# Substitutions in a minibinder against an ArsR-type protein

The target is an HTH arsR-type domain-containing protein from Alphaproteobacteria.

Target sequence: MNGPIKYTEGFGGTPGAAFHAVTLLKTLSHEGRLQILCLLLDRDLSVGQLAEALGLSQPTASQQLMRLRAEGYLGARRVGKMVIYHLLRQDVKPIIEALRDAFCVAPQER

Starting binder sequence: SKIHIYDKVTPEIAALIYYDNGLDISEEDAEAILEQAKRDFREERREAGADGESEDETLEKFINLLLSYGQEFMRRRNQ

The two are predicted to dock like this:
């Protein structure tokens, strides 16, 4: 006999799900980090490429990348003299896509 | 218990910070520099306080310290 499933403690009953979701939202509540994540949805990029695309200095872009790395959202690999960053966590992609679809695809074009 | 944002910087993350900024510092060397930077940063904040500082501001200051230590490490190695 399966016992009743315990009350959901947030997002689907996984222990700590609300805490993890809030942690993600805090990470996303920075314009530069959100823009970096959006760019990495479709391609892997170096710090120089990200800085250029966003109009940021390389130290500023590097700081945001390291915040994302420290929290486990990004991976990195060496290609020659460059480090190429990629989105690591699968749960982030659909969230960033939803934000892009809500704010970046339609309103400023129409 | 409180874990500071700079505590999440690992030796491999420090090595990547250096590499992204043109400093060819191995992960092993970055580990030693990182440990010293964490000690010094923690001491400075104990003396001066840091009330009202965001995690982003804290991390920025820490990374600047880490980069300056890496630059000094490279300068000494070239001598």
């Amino acid at each position: 006999m399966n016992g009743p499933i315990k009350y959901t403690e947030g997002f689907g009953g996984t222990p700590g799900a609300a805490f993890h979701a809030v942690t993600l939202l805090k990470t996303l509540s920075h314009e530069g980090r959100l823009q970096i994540l959006c760019l990495l949805l479709d391609r892997d990029l170096s710090v120089g490429q990200l800085a250029e695309a966003l109009g940021l200095s390389q130290p500023t872009a590097s700081q945001q990348l390291m915040r994302l790395r420290a929290e486990g959202y990004l991976g990195a690999r060496r290609v020659g003299k460059m480090v190429i960053y990629h989105l690591l966590r699968q749960d982030v992609k659909p969230i960033i896509e939803a934000l892009r679809d809500a704010f970046c695809v339609a309103p400023q074009e129409r | 218990s409180k874990i500071h944002i700079y505590d999440k910087v690992t030796p491999e993350i420090a090595a990547l910070i250096y590499y992204d900024n043109g400093l060819d510092i191995s992960e092993e060397d970055a580990e030693a520099i990182l440990e010293q930077a964490k000690r010094d940063f923690r001491e400075e904040r104990r003396e001066a306080g840091a009330d009202g500082e965001s995690e982003d501001e804290t991390l920025e200051k820490f990374i600047n310290l880490l980069l300056s230590y890496g630059q000094e490490f490279m300068r000494r190695r070239n001598q």

All structures and binding effects described here are computed predictions, untested by experiment.

## Trial 1: Lys8Trp and Asp56Asn

The binder's Lys8, in a loop, grazes target Ala70 and Glu71. Its Asp56, on helix 3, forms salt bridges with target Arg33 and Arg67 and a backbone hydrogen bond to Gln63. What happens with tryptophan at 8 and asparagine at 56?

Result: The variant ranks worse, and the starting design remains the reference. No reliable bound arrangement emerges, so the new contacts are unknown. Removing a negative charge beside the arginines is a plausible cost, though the tryptophan may also contribute.

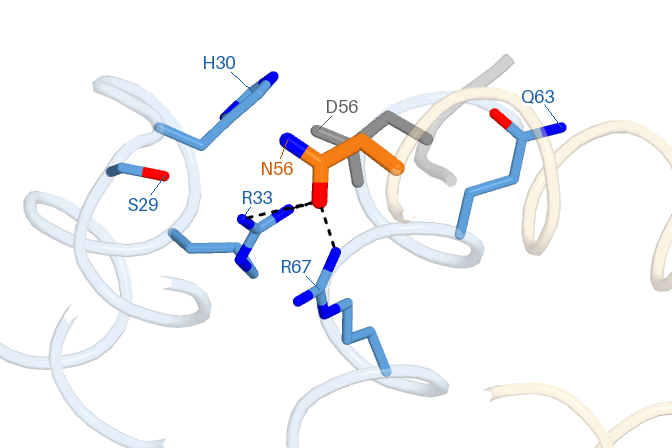
Asp56Asn near target Arg33, Gln63 and Arg67, with the old side chain gray, the new one orange and target residues blue. The close-ups each come from a single predicted structure, whose polar contacts are dashed; a bond that most other predictions lack is treated as absent in the text.

## Trial 2: Asp20Phe and Glu55Trp

On binder helix 1, Asp20 rests against target Val47 and hydrogen-bonds to Tyr85. On helix 3, Glu55 pairs with target Arg67. Can aromatic rings replace these acids?

Result: This pair ranks worse and is dropped. The binder cannot be placed with confidence, so it is only a guess that the rings fit poorly or that the acids' polar bonds are missed.

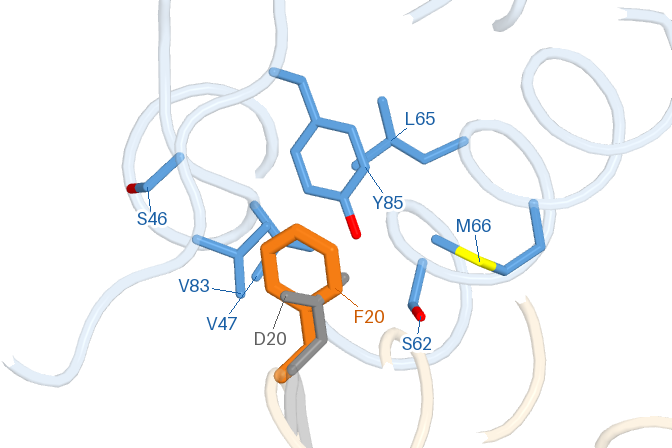
Asp20Phe, laid onto the earlier design's pose, among target Val47, Ser62, Val83 and Tyr85.

## Trial 3: Ile17Phe and Asp20Glu

Binder Ile17, on helix 1, touches target Met66, and binder Asp20 meets target Val47 and Tyr85. How do a larger hydrophobe and a longer acid fare?

Result: The design ranks far better and becomes the reference. Phe17 covers target Ser62 as well as Met66. Glu20 keeps the old contacts, reaches target Val83, and hydrogen-bonds to Ser62 and, through its backbone, Gln58. Fuller coverage of this patch probably helps, but neither substitution can be credited alone.

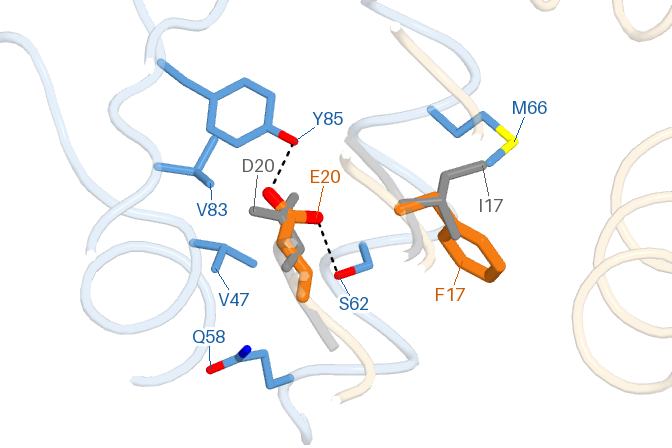
Ile17Phe and Asp20Glu with target Val47, Gln58, Ser62, Met66, Val83 and Tyr85.

## Trial 4: Glu12Tyr and Ile13Trp

Earlier on helix 1, binder Glu12 forms a salt bridge with target Arg69, while binder Ile13 lies against target Met66 and Arg69. What do tyrosine and tryptophan do here?

Result: The variant ranks far worse, so the reference stands. Tyr12 only brushes target Ala76, and Trp13 touches Arg69 but loses Met66. The rings appear to give up a charge pair and hydrophobic packing for little return.

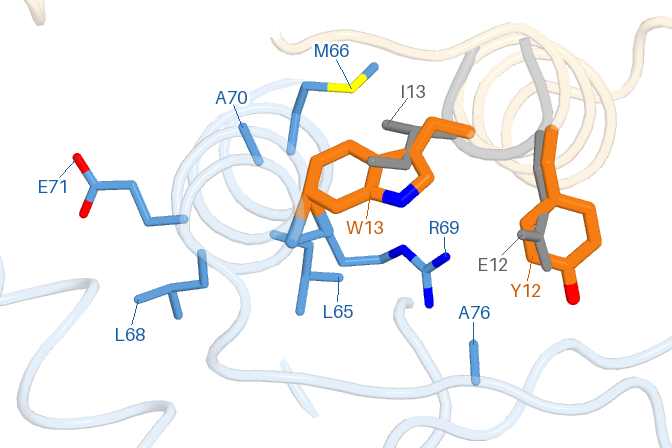
Glu12Tyr and Ile13Trp beside target Met66, Arg69 and Ala76.

## Trial 5: Leu16Asp

Binder Leu16, on helix 1, contacts Ala76, Arg78 and Val83 on the target's strands. What if it becomes a short acid?

Result: Asp16 ranks better and is carried forward. It forms salt bridges with target Arg69 and Arg78 while still touching Val83. Matching this positive patch seems to outweigh losses elsewhere, including the bridge from binder Glu12 to target Arg69.

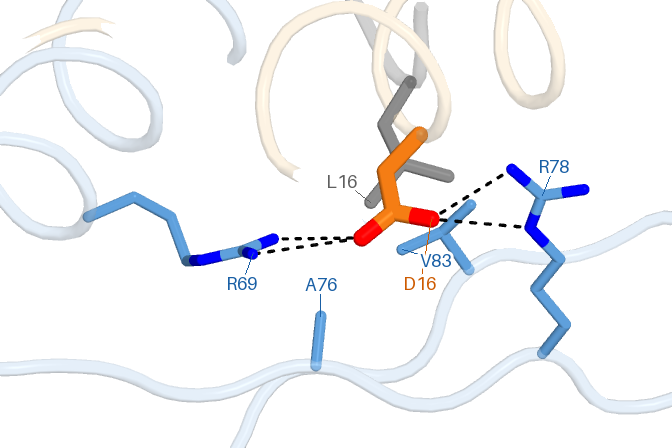
Leu16Asp with target Arg69, Ala76, Arg78 and Val83.

## Trial 6: Ile13Asp and Glu20Met

Binder Ile13 sits against target Met66 and Arg69. Binder Glu20 touches target Val47 and Val83 and hydrogen-bonds to Tyr85. What comes of adding an acid at 13 and trading the one at 20 for methionine?

Result: Together they rank far worse, and neither is kept. Asp13 gains a salt bridge with target Arg69 but leaves Met66, while Met20 loses target Val83 and the bond to Tyr85. The new charge pair apparently cannot repay those losses.

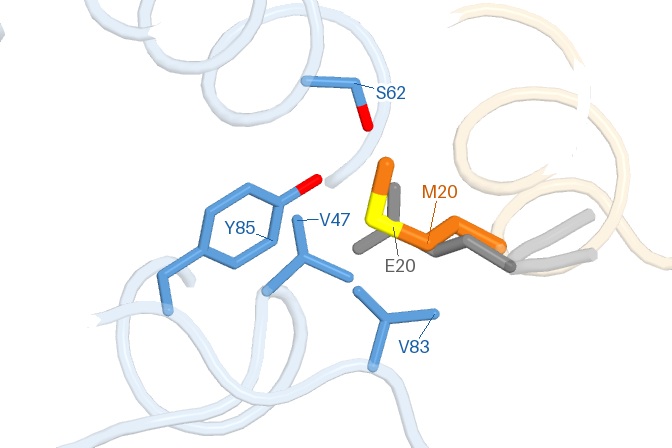
Glu20Met among target Val47, Ser62, Val83 and Tyr85.

## Trial 7: Asp16Trp, Tyr19Trp and Asp56Thr

Binder Asp16 pairs with target Arg69 and Arg78, as binder Asp56 does with target Arg33 and Arg67. Tyr19, on binder helix 1, lies along target Arg78, Lys81 and Val83 and bonds to the Gly80 backbone. How do tryptophans at 16 and 19 and threonine at 56 compare?

Result: The reference stays, as this design ranks far worse. Trp16 spreads over the target's strands, Trp19 bonds to the backbone of target Lys81, and Thr56 hydrogen-bonds to target Arg67. The aspartates' salt bridges are gone, which is a likely cause.

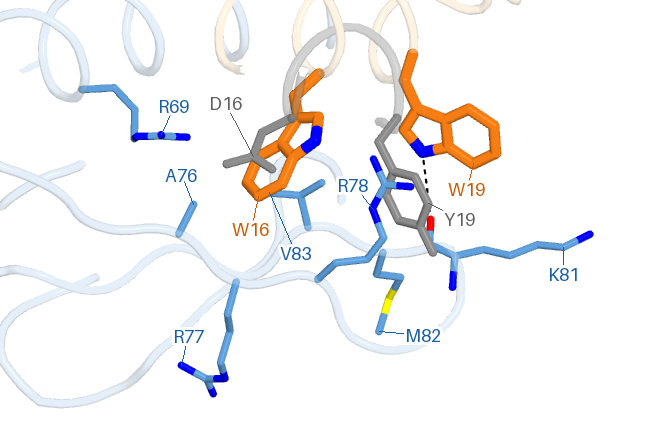
Asp16Trp and Tyr19Trp near target Arg69, Ala76, Arg78, Lys81 and Val83.

## Trial 8: Ile63Ser

On helix 3, binder Ile63 leans on target Gln63 and Met66. Does a small polar side chain make a difference?

Result: The ranking is about the same, and isoleucine stays. Ser63 hydrogen-bonds to target Gln63 and still touches Met66, suggesting that the position does not need bulk.

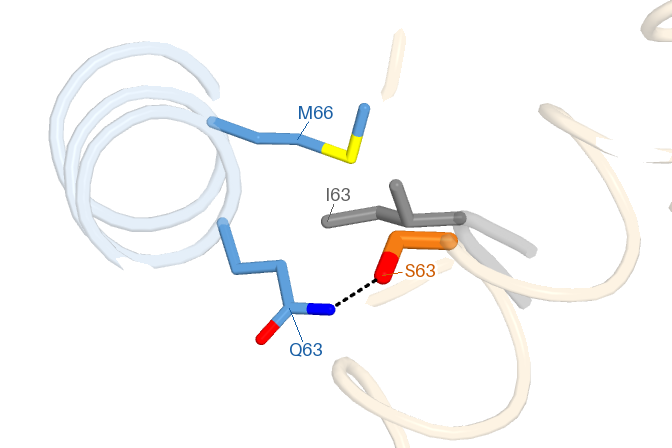
Ile63Ser beside target Gln63 and Met66.

## Trial 9: Glu20Asp, Leu59Phe and Ile63Ala

Binder Glu20 meets target Val47, Val83 and Tyr85. On binder helix 3, Leu59 touches target Met66 and Arg67, and Ile63 touches target Gln63 and Met66. What follows from shortening the acid, enlarging 59 and trimming 63?

Result: The combination ranks better and is the new reference. Asp20 retains its hydrogen bond to target Tyr85 and adds a backbone bond to Gln58. Phe59 keeps leucine's partners, and Ala63 touches only target Gln63. Binder Phe17 now reaches target Ser62 and Gln63, and binder Asn21 bonds to that serine. Helix 1 may be settling more snugly, though the substitutions' shares cannot be separated.

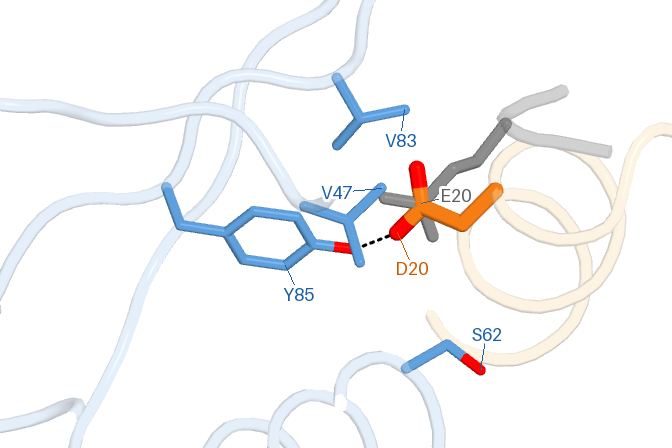
Glu20Asp with target Val47, Ser62, Val83 and Tyr85.

## Trial 10: Ile5Met, Asp20Tyr and Phe59Ser

The binder's loop residue Ile5 contacts target Arg67 and Glu71. Its Asp20 bonds to target Gln58 and Tyr85, and its Phe59 covers target Met66 and Arg67. Can methionine, tyrosine and serine take their places?

Result: This set ranks worse and is discarded. Met5 adds contact with target Met66, but Tyr20 lacks the aspartate's hydrogen bonds and Ser59 scarcely reaches target Arg67. Either loss could matter.

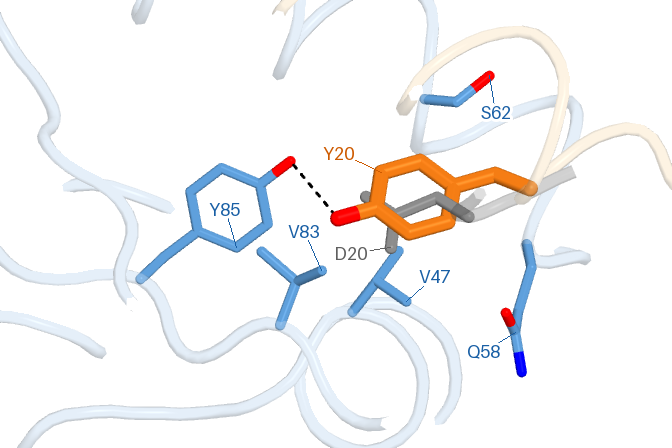
Asp20Tyr among target Val47, Gln58, Ser62, Val83 and Tyr85.

## Trial 11: Phe59Gln

Binder Phe59 lies over target Met66 and Arg67. What happens with polar glutamine instead?

Result: Little changes in the ranking, and Phe59 remains. Gln59 keeps only the contact with target Arg67, so the ring seems dispensable here.

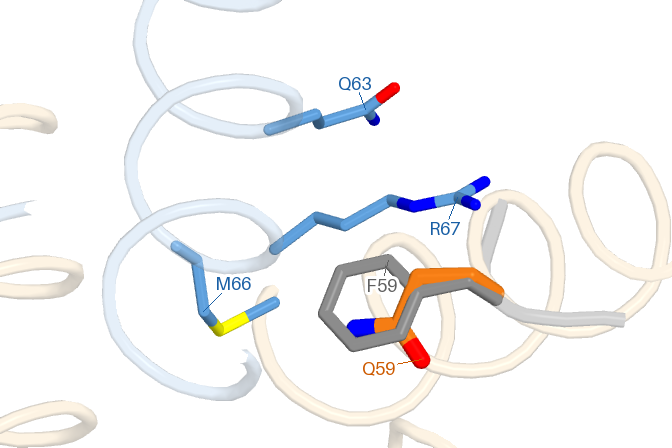
Phe59Gln near target Gln63, Met66 and Arg67.

## Trial 12: Ala63Ser

Binder Ala63 touches target Gln63. Does adding a hydroxyl matter?

Result: The variant ranks about level and is not adopted. Ser63 touches the same glutamine, again suggesting a tolerant position.

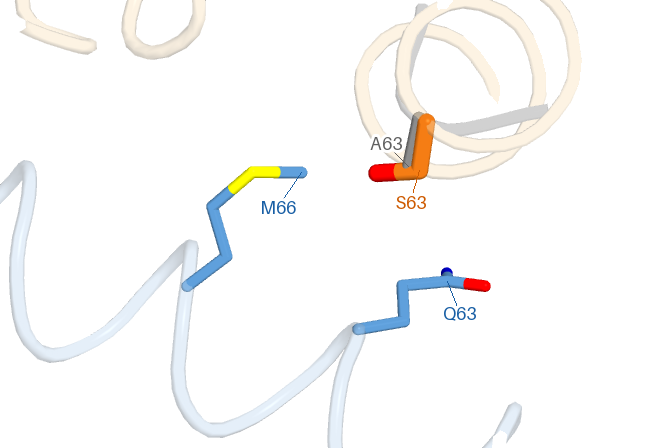
Ala63Ser beside target Gln63 and Met66.

## Trial 13: Asp20Tyr

Binder Asp20 nestles among target Val47, Val83 and Tyr85, with hydrogen bonds to Gln58 and Tyr85. How does tyrosine fare on its own?

Result: It ranks worse, leaving Asp20 in place. Tyr20 bonds to the backbone of target Val47 and touches Gln58, but loses Val83 and Tyr85. This isolates a cost at position 20. The site probably prefers a carboxylate that can accept a hydrogen bond from target Tyr85, which also fits the phenylalanine and methionine variants.

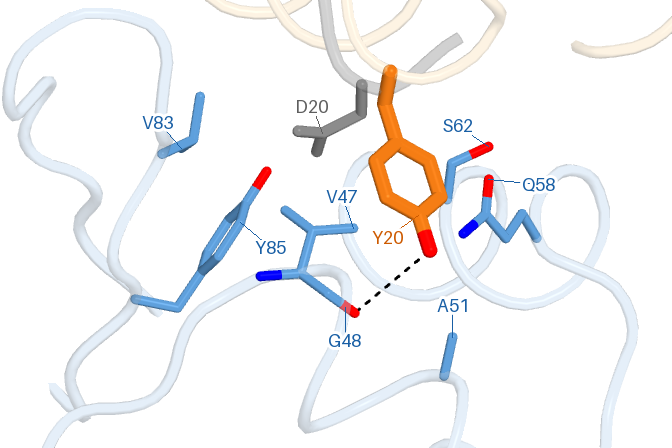
Asp20Tyr with target Val47, Gln58, Val83 and Tyr85.

## Trial 14: Tyr19Ile, Glu55Trp and Asn64Tyr

Binder Tyr19 spans target Arg78, Lys81, Met82 and Val83. On binder helix 3, Glu55 skims target Arg67 and Asn64 hydrogen-bonds to target Gln63. What do isoleucine, tryptophan and tyrosine change?

Result: The design ranks much like the reference, which is retained. Ile19 holds on to target Arg78 and Val83, Trp55 hardly meets the target, and Tyr64 finds no lasting partner. Tolerance of Trp55 hints that Asp20Phe is the costlier change in trial 2, although the backgrounds differ.

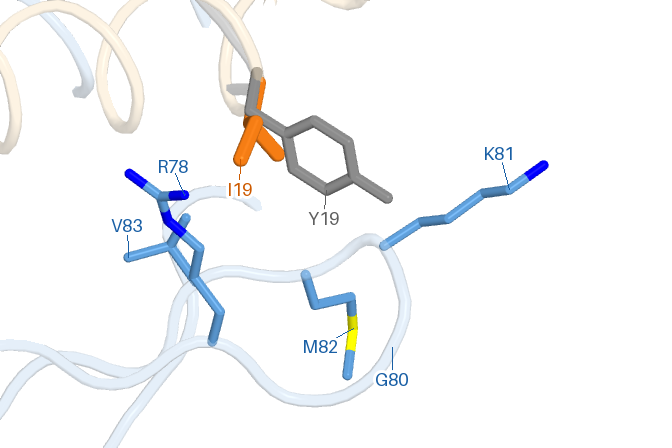
Tyr19Ile beside target Arg78, Lys81, Met82 and Val83.

## Trial 15: Ala15Arg

Ala15, on binder helix 1, makes only glancing contact with target Arg78. What if it too becomes arginine?

Result: There is no clear shift in rank, so alanine stays. Arg15 lies against target Arg78 despite their like charges, while binder Asp24 gains a salt bridge to target Lys81. These effects may offset each other.

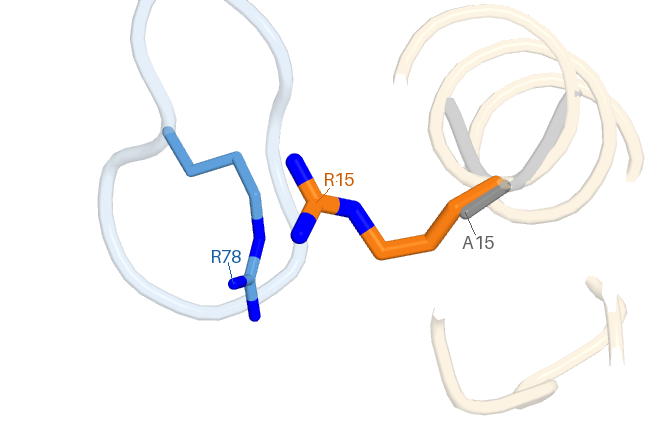
Ala15Arg next to target Arg78.

## Trial 16: Ile5Thr, Lys8Asn and Phe17Trp

In the binder's loop, Ile5 touches target Arg67 and Glu71, and Lys8 touches target Ala70. Binder Phe17 covers target Ser62, Gln63 and Met66. How do small polar loop residues and a larger ring compare?

Result: They rank about the same and are not carried forward. Thr5 adds a hydrogen bond to target Glu71, and Asn8 stays on target Ala70. Trp17 bonds to target Ser62 and still covers Met66, so it may do much the same job as phenylalanine.

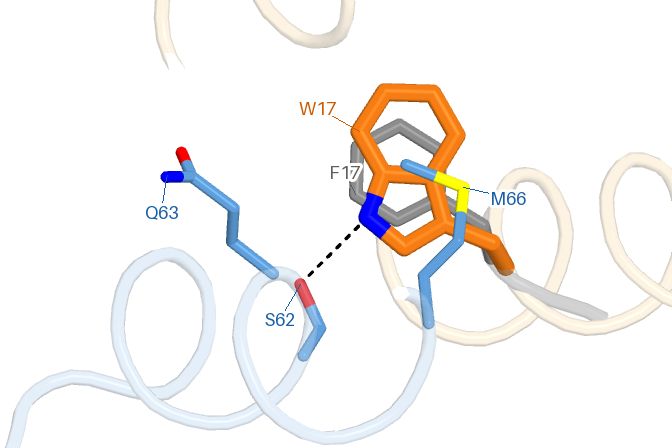
Phe17Trp with target Ser62, Gln63 and Met66.

## Trial 17: Glu12Arg

Binder Glu12 now only brushes target Arg69. What does reversing its charge do?

Result: The rank hardly moves, and Glu12 is kept. Arg12 sits near the like-charged target Arg78 without evident penalty. With binder Asp16 engaging target Arg69, position 12 probably has little to do.

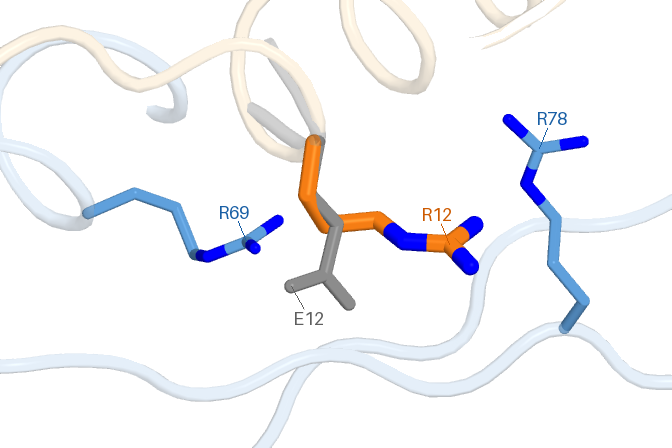
Glu12Arg near target Arg69 and Arg78.

## Trial 18: Tyr19Trp, Asn21Gln and Leu66Val

Binder Tyr19 rests on target Arg78 and Lys81 through Val83, and binder Asn21 bonds to target Ser62. Leu66, on binder helix 3, touches target Met66. What happens when each becomes a chemical relative?

Result: The variant roughly ties with the reference, which stands. Trp19 keeps the same neighbors and bonds to the backbone of target Lys81. Gln21 preserves the serine bond, while Val66 has no stable target contact. Small gains and losses may cancel.

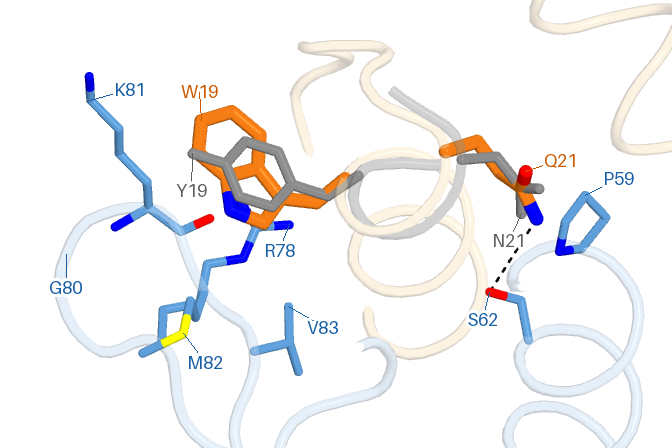
Tyr19Trp and Asn21Gln with target Ser62, Arg78, Lys81, Met82 and Val83.

## What this target wants from a binder

The best design comes from trial 9. It carries Leu16Asp, Ile17Phe, Leu59Phe and Ile63Ala, ranks far better than the start, and has a confidently predicted interface.

Final binder sequence: SKIHIYDKVTPEIAADFYYDNGLDISEEDAEAILEQAKRDFREERREAGADGESEDETFEKFANLLLSYGQEFMRRRNQ

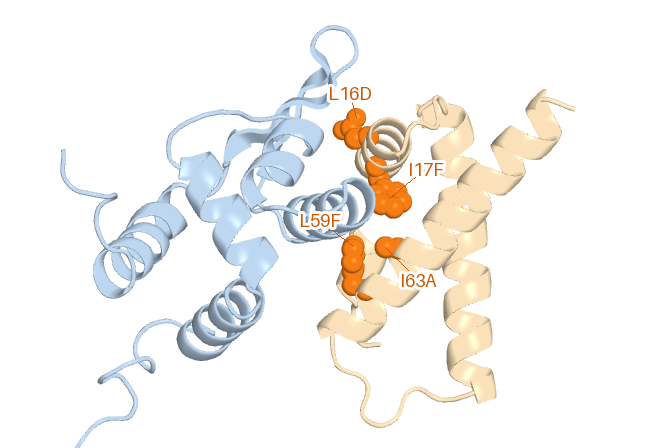
The final complex, with the target pale blue, the binder pale orange and side chains that differ from the start as orange spheres.

The predictions favor well-placed acids on the binder. The clearest cases are Asp16, between target Arg69 and Arg78, and aspartate or glutamate at 20, bonded to target Tyr85. Binder Asp56, paired with target Arg33 and Arg67, also looks worth keeping, though it is only ever changed alongside other residues.

Between these polar anchors, the models favor hydrophobic cover for target Met66, with isoleucine at binder position 13 and an aromatic ring at 17. That evidence also comes from combined substitutions. Binder positions 12, 15, 59 and 63 each tolerate single changes in the final design, and 19 appears to accept other large hydrophobic side chains.

The predictions argue against aromatic or nonpolar residues at binder position 20, and against giving up the acids at 16 and 56. They also disfavor the designs that put tryptophan or aspartate at 13, even when a new salt bridge comes with the change.